Client: My target is an Hpt domain-containing protein from Streptosporangiaceae. The site is a helix and a neighbouring strand.

The target sequence: MKFRAEMGIAFEGDLALLEPHLDDLMEQLLAIEDADKAVEDPDITASLASGEAMISMFLDVADLPEAAQKLVAVVRSAIHAIGDGTPGWDELARAVHEQCMAVRPADQALVDA

My starting minibinder: SPAESYFLFIKNENGEPLEVWSVLVRTFEEAEREAKKHAEEYLGIPGLEVTFDEEKRMFIFGEVGLSVQITEIN

The two are predicted to dock like this:
Amino acid sequence: MKFRAEMGIAFEGDLALLEPHLDDLMEQLLAIEDADKAVEDPDITASLASGEAMISMFLDVADLPEAAQKLVAVVRSAIHAIGDGTPGWDELARAVHEQCMAVRPADQALVDA
Amino acid sequence: SPAESYFLFIKNENGEPLEVWSVLVRTFEEAEREAKKHAEEYLGIPGLEVTFDEEKRMFIFGEVGLSVQITEIN
């Protein structure tokens, strides 16, 4: 079953470090997609002026609780693979820890007001 | 108390999960506000009444047949 997963982060560190960190994160997410067929179409959309980013992917897993756990595991694995000795890593890891995320079935229509 | 992340599972009348959100909260009152906010946004209906079921750890929106279960993240 396919789920649409999104995670919003707010980076509070030096914004000059944000863009290269997001590039590194995207490389790691693409590596995870290659290694894990449950992970599909990772993407990052960022507003560097505000220090905000949205990480998105599709997850092909059994149910919604599994998709929620998978999103957390994938993003944490990608952060860890960047390396904790990199300047600004602590701020990025904190931003991911303090994230807001949303997961829903991929072919679910958006609820209209 | 330090703030901690929780899953909020939006569920229908049958207890089937419809969506999940994560929220960062310090207090029960913050968790209730987040559950209410997400339920109202999901339905597009402001001002919903909420009660809390302590045994199930669920915020119940009984007039609309929706619940929000709070769960620790791993």
């Amino acid at each position: 079953m396919k789920f649409r997963a999104e995670m919003g982060i707010a980076f509070e560190g030096d914004l000059a470090l944000l863009e290269p960190h997001l590039d590194d994160l995207m490389e790691q997410l693409l590596a995870i997609e290659d290694a894990d067929k449950a992970v599909e179409d990772p993407d990052i959309t960022a507003s560097l002026a505000s220090g905000e980013a949205m990480i998105s992917m599709f997850l092909d897993v059994a149910d919604l609780p599994e998709a929620a756990q998978k999103l957390v595991a994938v993003v944490r694995s990608a952060i860890h693979a960047i390396g904790d000795g990199t300047p600004g890593w602590d701020e990025l890891a904190r931003a991911v820890h303090e994230q807001c995320m949303a997961v829903r079935p991929a072919d679910q229509a958006l609820v209209d007001a | 108390s330090p703030a901690e992340s929780y899953f909020l599972f939006i569920k229908n009348e049958n207890g089937e999960p419809l969506e999940v959100w994560s929220v960062l909260v310090r207090t029960f009152e913050e968790a209730e506000r987040e559950a209410k906010k997400h339920a109202e946004e999901y339905l597009g209906i402001p001002g919903l009444e909420v009660t809390f079921d302590e045994e199930k750890r669920m915020f119940i929106f009984g007039e609309v047949g929706l619940s929000v279960q709070i769960t620790e993240i791993n």

How do they meet?

Consultant: The binder's second strand pairs with the target strand, binder V20 and S22 making backbone hydrogen bonds to target V103 and M101. Its first strand faces the target helix. All structures and binding effects here, however believable, are computed rather than measured.

Client: What about the binder substitutions L24I and I73V? L24 rests on target E98, and I73 grazes target R76.

Consultant: Computed binding goes down, so the starting design stays. No reliable pose emerges to show which substitution is responsible.

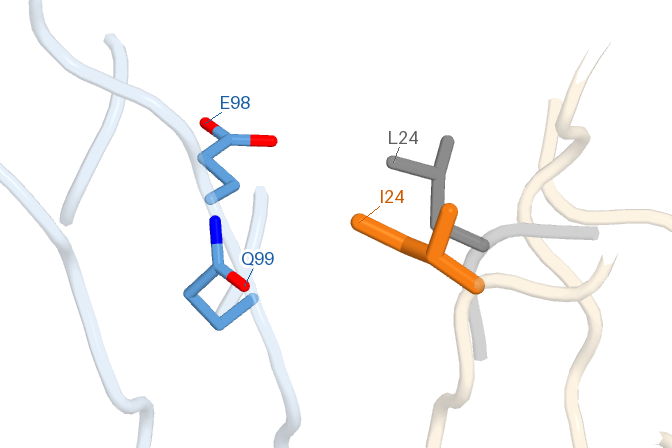
L24I near target E98 and Q99, with the old side chain gray, the new one orange and target residues blue. The close-ups each come from a single predicted structure, whose polar contacts are dashed; the description keeps to bonds found in a majority of the models.

Client: And V20A with Y42F? V20 touches target L64, A68 and V103, while Y42 just brushes target V111.

Consultant: The predicted effect is positive, making this the best design so far. A20 keeps L64 and the V103 backbone bond, and F42 has no lasting contact. Binder F9 gains target A68, while binder L24 loses E98. The smaller alanine may let the helix settle against F9, though Y42F could also contribute.

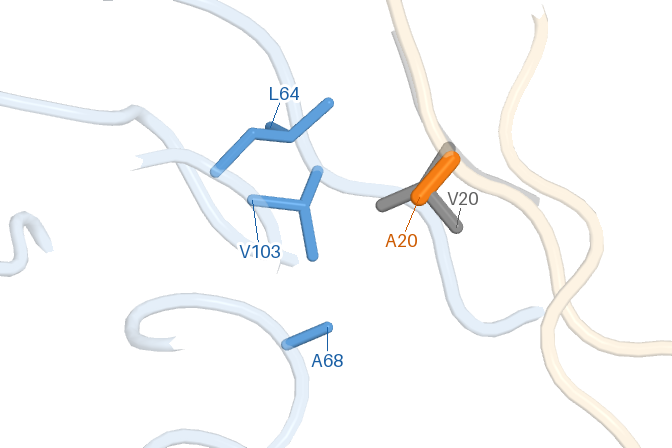
V20A beside target L64, A68 and V103.

Client: From there, F7L, F9K and A20F? F7 lies against target A68, V72 and M101, F9 against L64, P65 and A68, and A20 against L64.

Consultant: Computed binding drops sharply, with no dependable pose. Shrinking one side chain, charging another and enlarging a third probably spoils the fit to this hydrophobic patch.

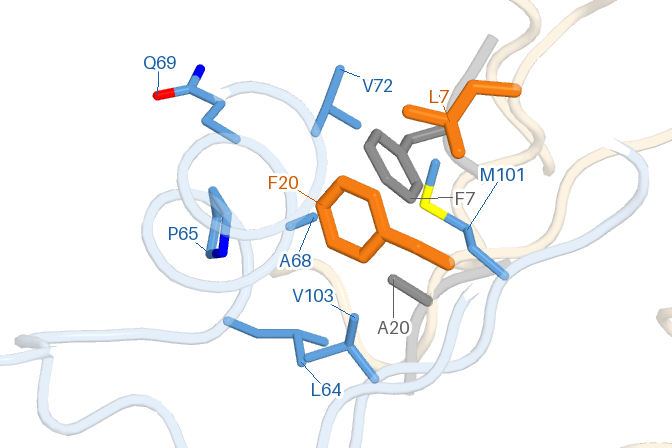
A20F and F7L among target L64, A68, V72, M101 and V103.

Client: What of E19D and I73M? E19 forms a salt bridge with target R104, and I73 now contacts target V72.

Consultant: They are predicted to diminish binding greatly, and the geometry is uncertain. Aspartate keeps the charge but may be too short for the bridge; the methionine could matter too.

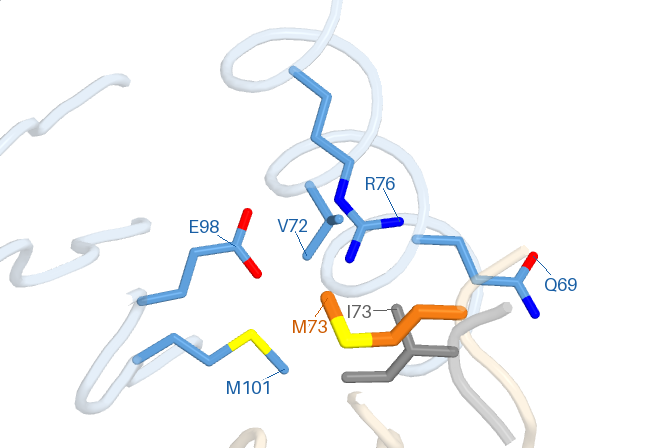
I73M near target V72, R76 and E98.

Client: Suppose E19K changes that bridging residue, and N74F changes the last residue, which skims target R76?

Consultant: The predicted effect is strongly negative. No clear pose results, but lysine would plausibly repel R104, whatever the phenylalanine does.

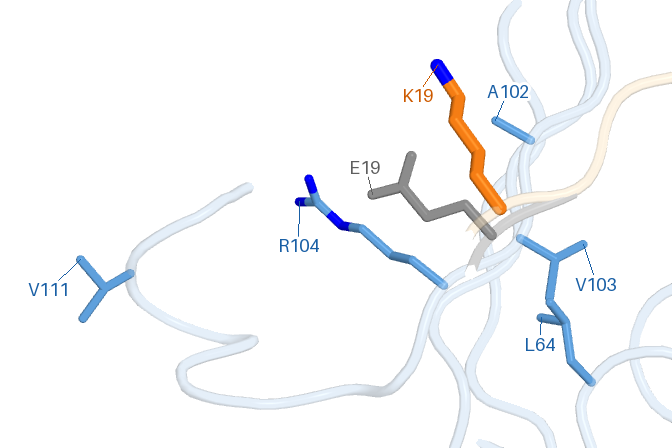
E19K beside target R104.

Client: How about F9Q and I73L? F9 covers target L64, P65 and A68, and I73 meets V72.

Consultant: Computed binding falls a long way, leaving the new contacts unknown. Polar glutamine seems a poor cover for that nonpolar surface, though its effect isn't isolated.

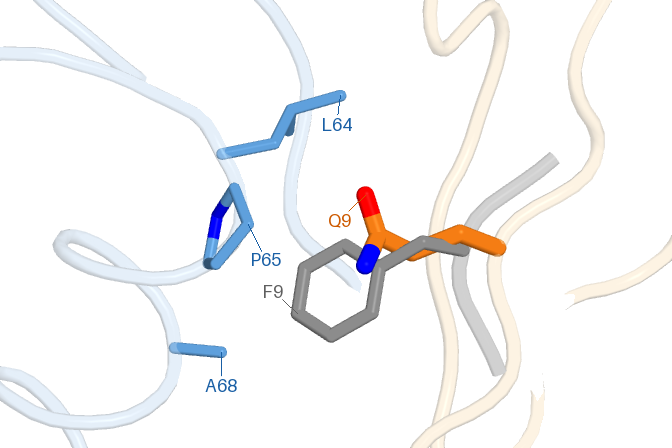
F9Q facing target L64, P65 and A68.

Client: And F7Y with F9M, replacing both phenylalanines on the target helix?

Consultant: This variant loses heavily in predicted binding and has no trustworthy pose. Tyrosine might bury a hydroxyl without a partner, and methionine gives up the flat ring.

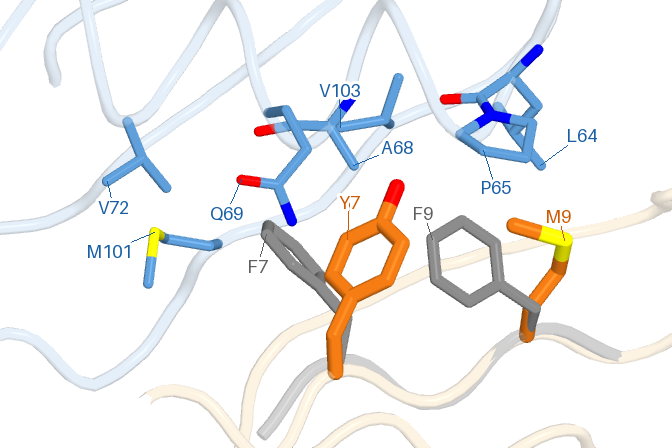
F7Y and F9M laid onto the earlier design's pose, near target L64, P65, A68 and V72.

Client: What about E19K, A20V and R33E? E19 pairs with target R104, A20 touches target L64, and R33 has no regular partner.

Consultant: Computed binding goes far down, with no settled arrangement. The starting design accommodates valine at 20, so the charge reversal beside R104 is the likeliest cause.

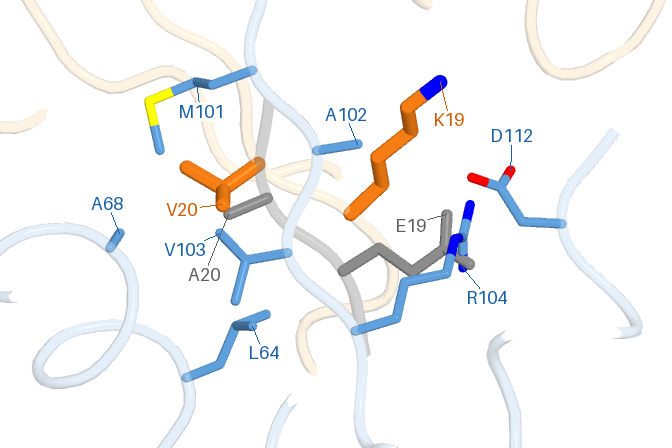
A20V and E19K near target L64, V103 and R104.

Client: And F7Y, E19K and A20Y? The old residues meet the target around V72, R104 and L64, respectively.

Consultant: The predicted effect is severely negative, and the binder can't be placed reliably. A buried hydroxyl, charge repulsion and crowding at 20 are all possible reasons.

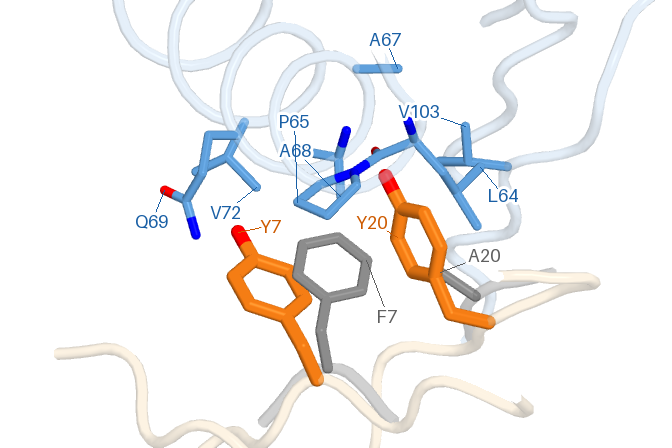
F7Y and A20Y laid onto the earlier design's pose, near target L64, A68, V72 and V103.

Client: What happens with P17W and N74P? P17 sits in a loop against target L64, and N74 lightly touches target R76.

Consultant: Computed binding goes up substantially, and this becomes the best design so far. W17 spans target L64 and P65, while P74 still only grazes R76. The broad indole probably covers more hydrophobic surface, although proline may help by stiffening the tail.

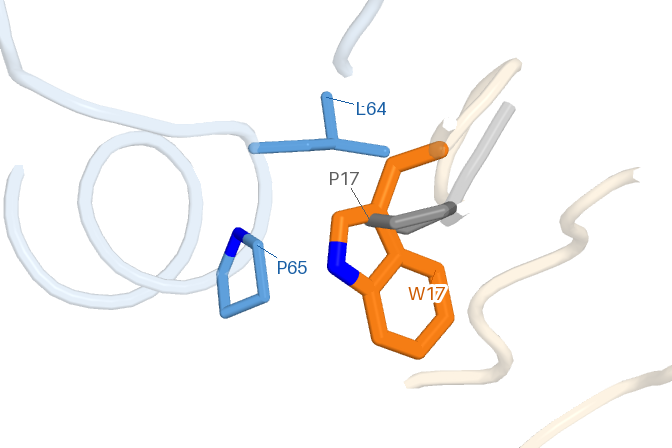
P17W beside target L64 and P65.

Client: Building on that, F7L and A20E? F7 contacts target A68, V72 and M101, and A20 lies on L64.

Consultant: The pair is predicted to diminish binding markedly, without a credible pose. Leucine may underfill the ring's space, and glutamate would bring charge into nonpolar surroundings.

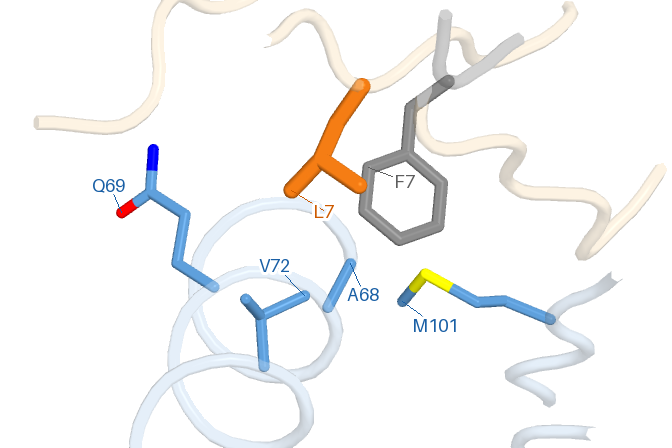
F7L among target A68, Q69, V72 and M101.

Client: How do W17S and T51S fare? W17 covers target L64 and P65; T51 makes no consistent contact.

Consultant: Computed binding goes down. S17 still reaches both residues and S51 stays uninvolved, but binder A20 loses L64. That suggests a large side chain at 17 is useful.

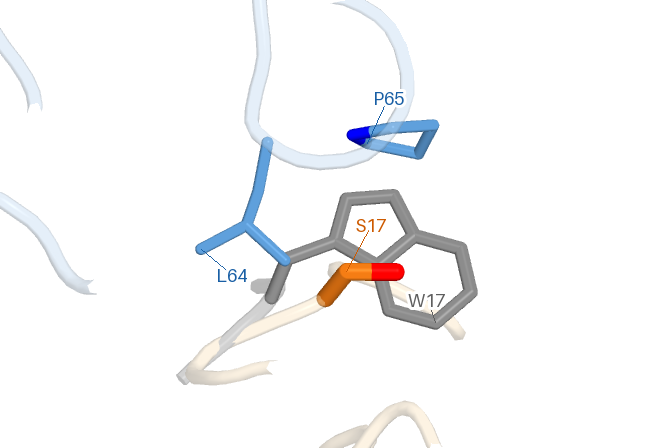
W17S beside target L64 and P65.

Client: And R33A with I73Y? R33, on the binder's helix, has no stable target contact, and I73 leans on target V72.

Consultant: Predicted binding is about the same, so neither is kept. Y73 retains V72 and hydrogen-bonds to target E98, and binder P74 gains V72. These added contacts don't explain the flat result.

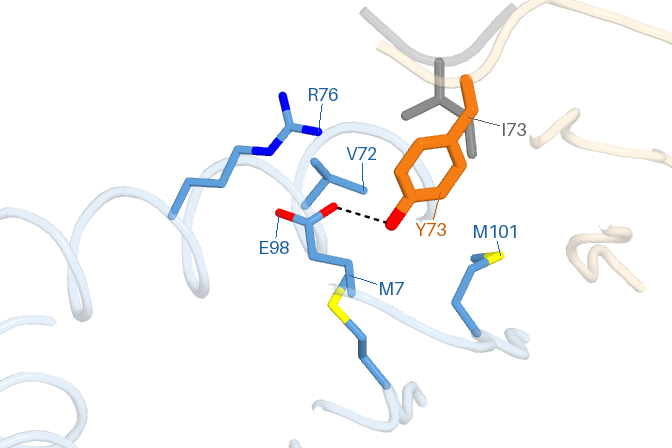
I73Y near target V72, R76, E98 and M101.

Client: What about L18N and A20E? L18 brushes target L64, R104 and P105, while A20 touches L64 and bonds to V103.

Consultant: The predicted effect is strongly negative, with the pose unresolved. Both variants containing A20E fare this way, hinting that the charge is unwelcome, though neither isolates it.

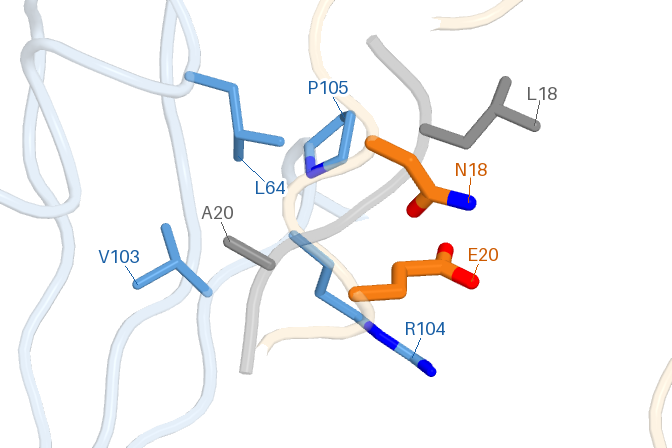
A20E and L18N laid onto the earlier design's pose, near target L64, V103, R104 and P105.

Client: And P2S with F9L? P2 has no steady partner, and F9 rests on target L64, P65 and A68.

Consultant: Computed binding holds roughly level, and the best design so far stays. L9 keeps L64 and P65 but loses A68, while binder I73 gains target M101. Leucine can apparently stand in for the ring here.

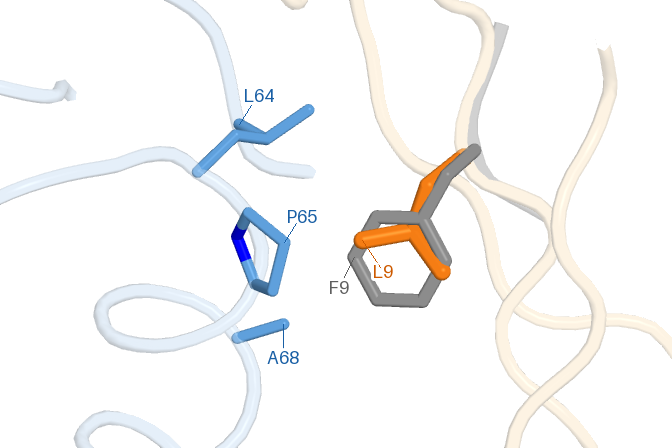
F9L facing target L64, P65 and A68.

Client: What if F9L comes with A20L? Both old residues touch target L64.

Consultant: Computed binding plunges, and no convincing pose remains. Since F9L is tolerated in the previous variant, leucine at 20 is the likely problem, perhaps crowding the paired strands.

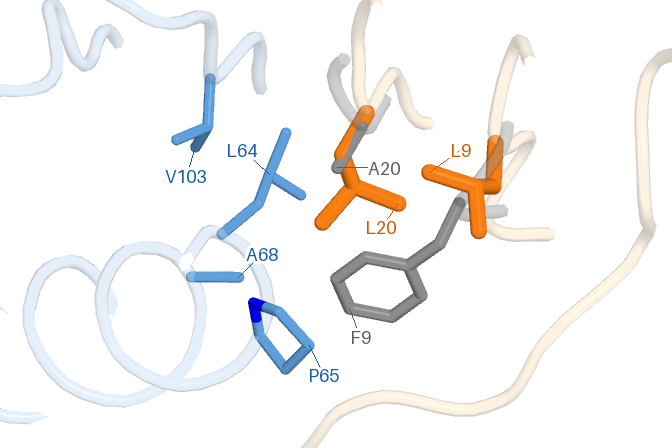
A20L and F9L near target L64, P65, A68 and V103.

Client: How about W21H, F42Y and I73Y? W21 skims target M101 and A102, F42 has no lasting contact, and I73 meets target V72.

Consultant: They are predicted to boost binding, and all three carry forward. H21 remains marginal and Y42 uninvolved. Y73 touches V72 and hydrogen-bonds to target E98, and binder P74 gains V72. Those contacts bring no predicted gain alongside R33A, so they alone don't explain this one.

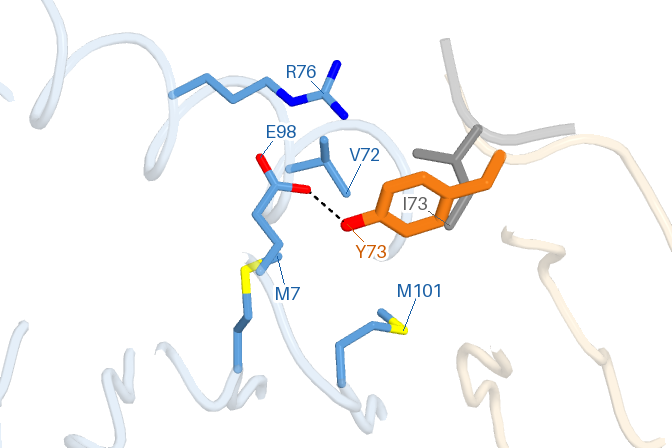
I73Y among target M7, V72, R76, E98 and M101.

Client: And F9L, S22P and Y73P? F9 lies on the target helix, S22 hydrogen-bonds to target M101, and Y73 contacts target V72 and E98.

Consultant: Computed binding goes down steeply, with no reliable pose. Proline lacks both the backbone NH and serine's hydroxyl, so it probably disrupts strand pairing at 22. Losing the tyrosine may add to that.

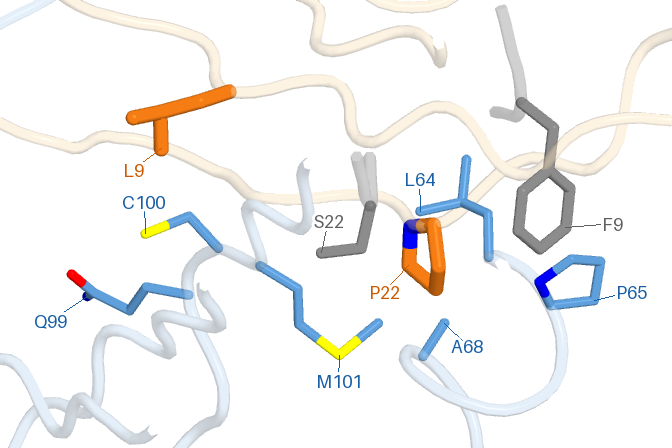
S22P and F9L near target L64, P65, A68 and M101.

Client: Which design is best overall?

Consultant: The variant that adds W21H, F42Y and I73Y. Its predicted binding is far above the starting design's, and its modelled interface is confident. With position 42 back to tyrosine, its net substitutions are P17W, V20A, W21H, I73Y and N74P.

Its sequence: SPAESYFLFIKNENGEWLEAHSVLVRTFEEAEREAKKHAEEYLGIPGLEVTFDEEKRMFIFGEVGLSVQITEYP

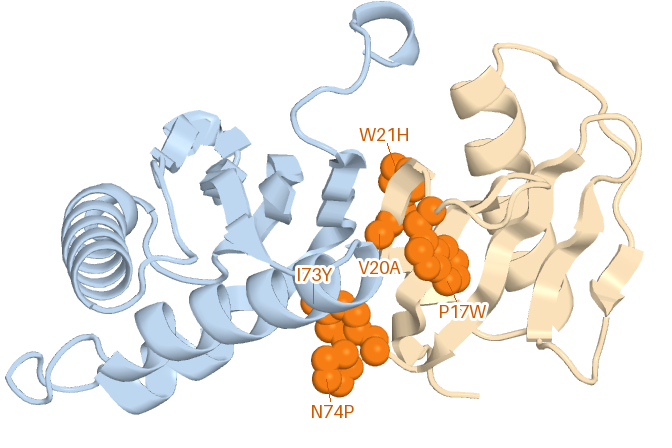
The whole final complex, with the target pale blue, the binder pale orange and side chains that differ from the start as orange spheres.

Client: So what does this target want from a binder?

Consultant: The predictions favor a strand paired with target M101 and V103, with serine at binder position 22, a small alanine at 20, and glutamate at 19 to meet target R104. They favor hydrophobic cover alongside it: phenylalanine at 7 over target A68, V72 and M101, with phenylalanine or leucine at 9 and tryptophan at 17 over L64 and P65. Binder Y73 and P74 fit against target V72 and hydrogen-bond to E98 and R76, respectively, though their separate value is uncertain.

They disfavor bulk or charge at 20, lysine or aspartate at 19, polar residues at 9, leucine or tyrosine at 7, and proline in the pairing strand. Every variant combines substitutions, so each of these preferences is an inference.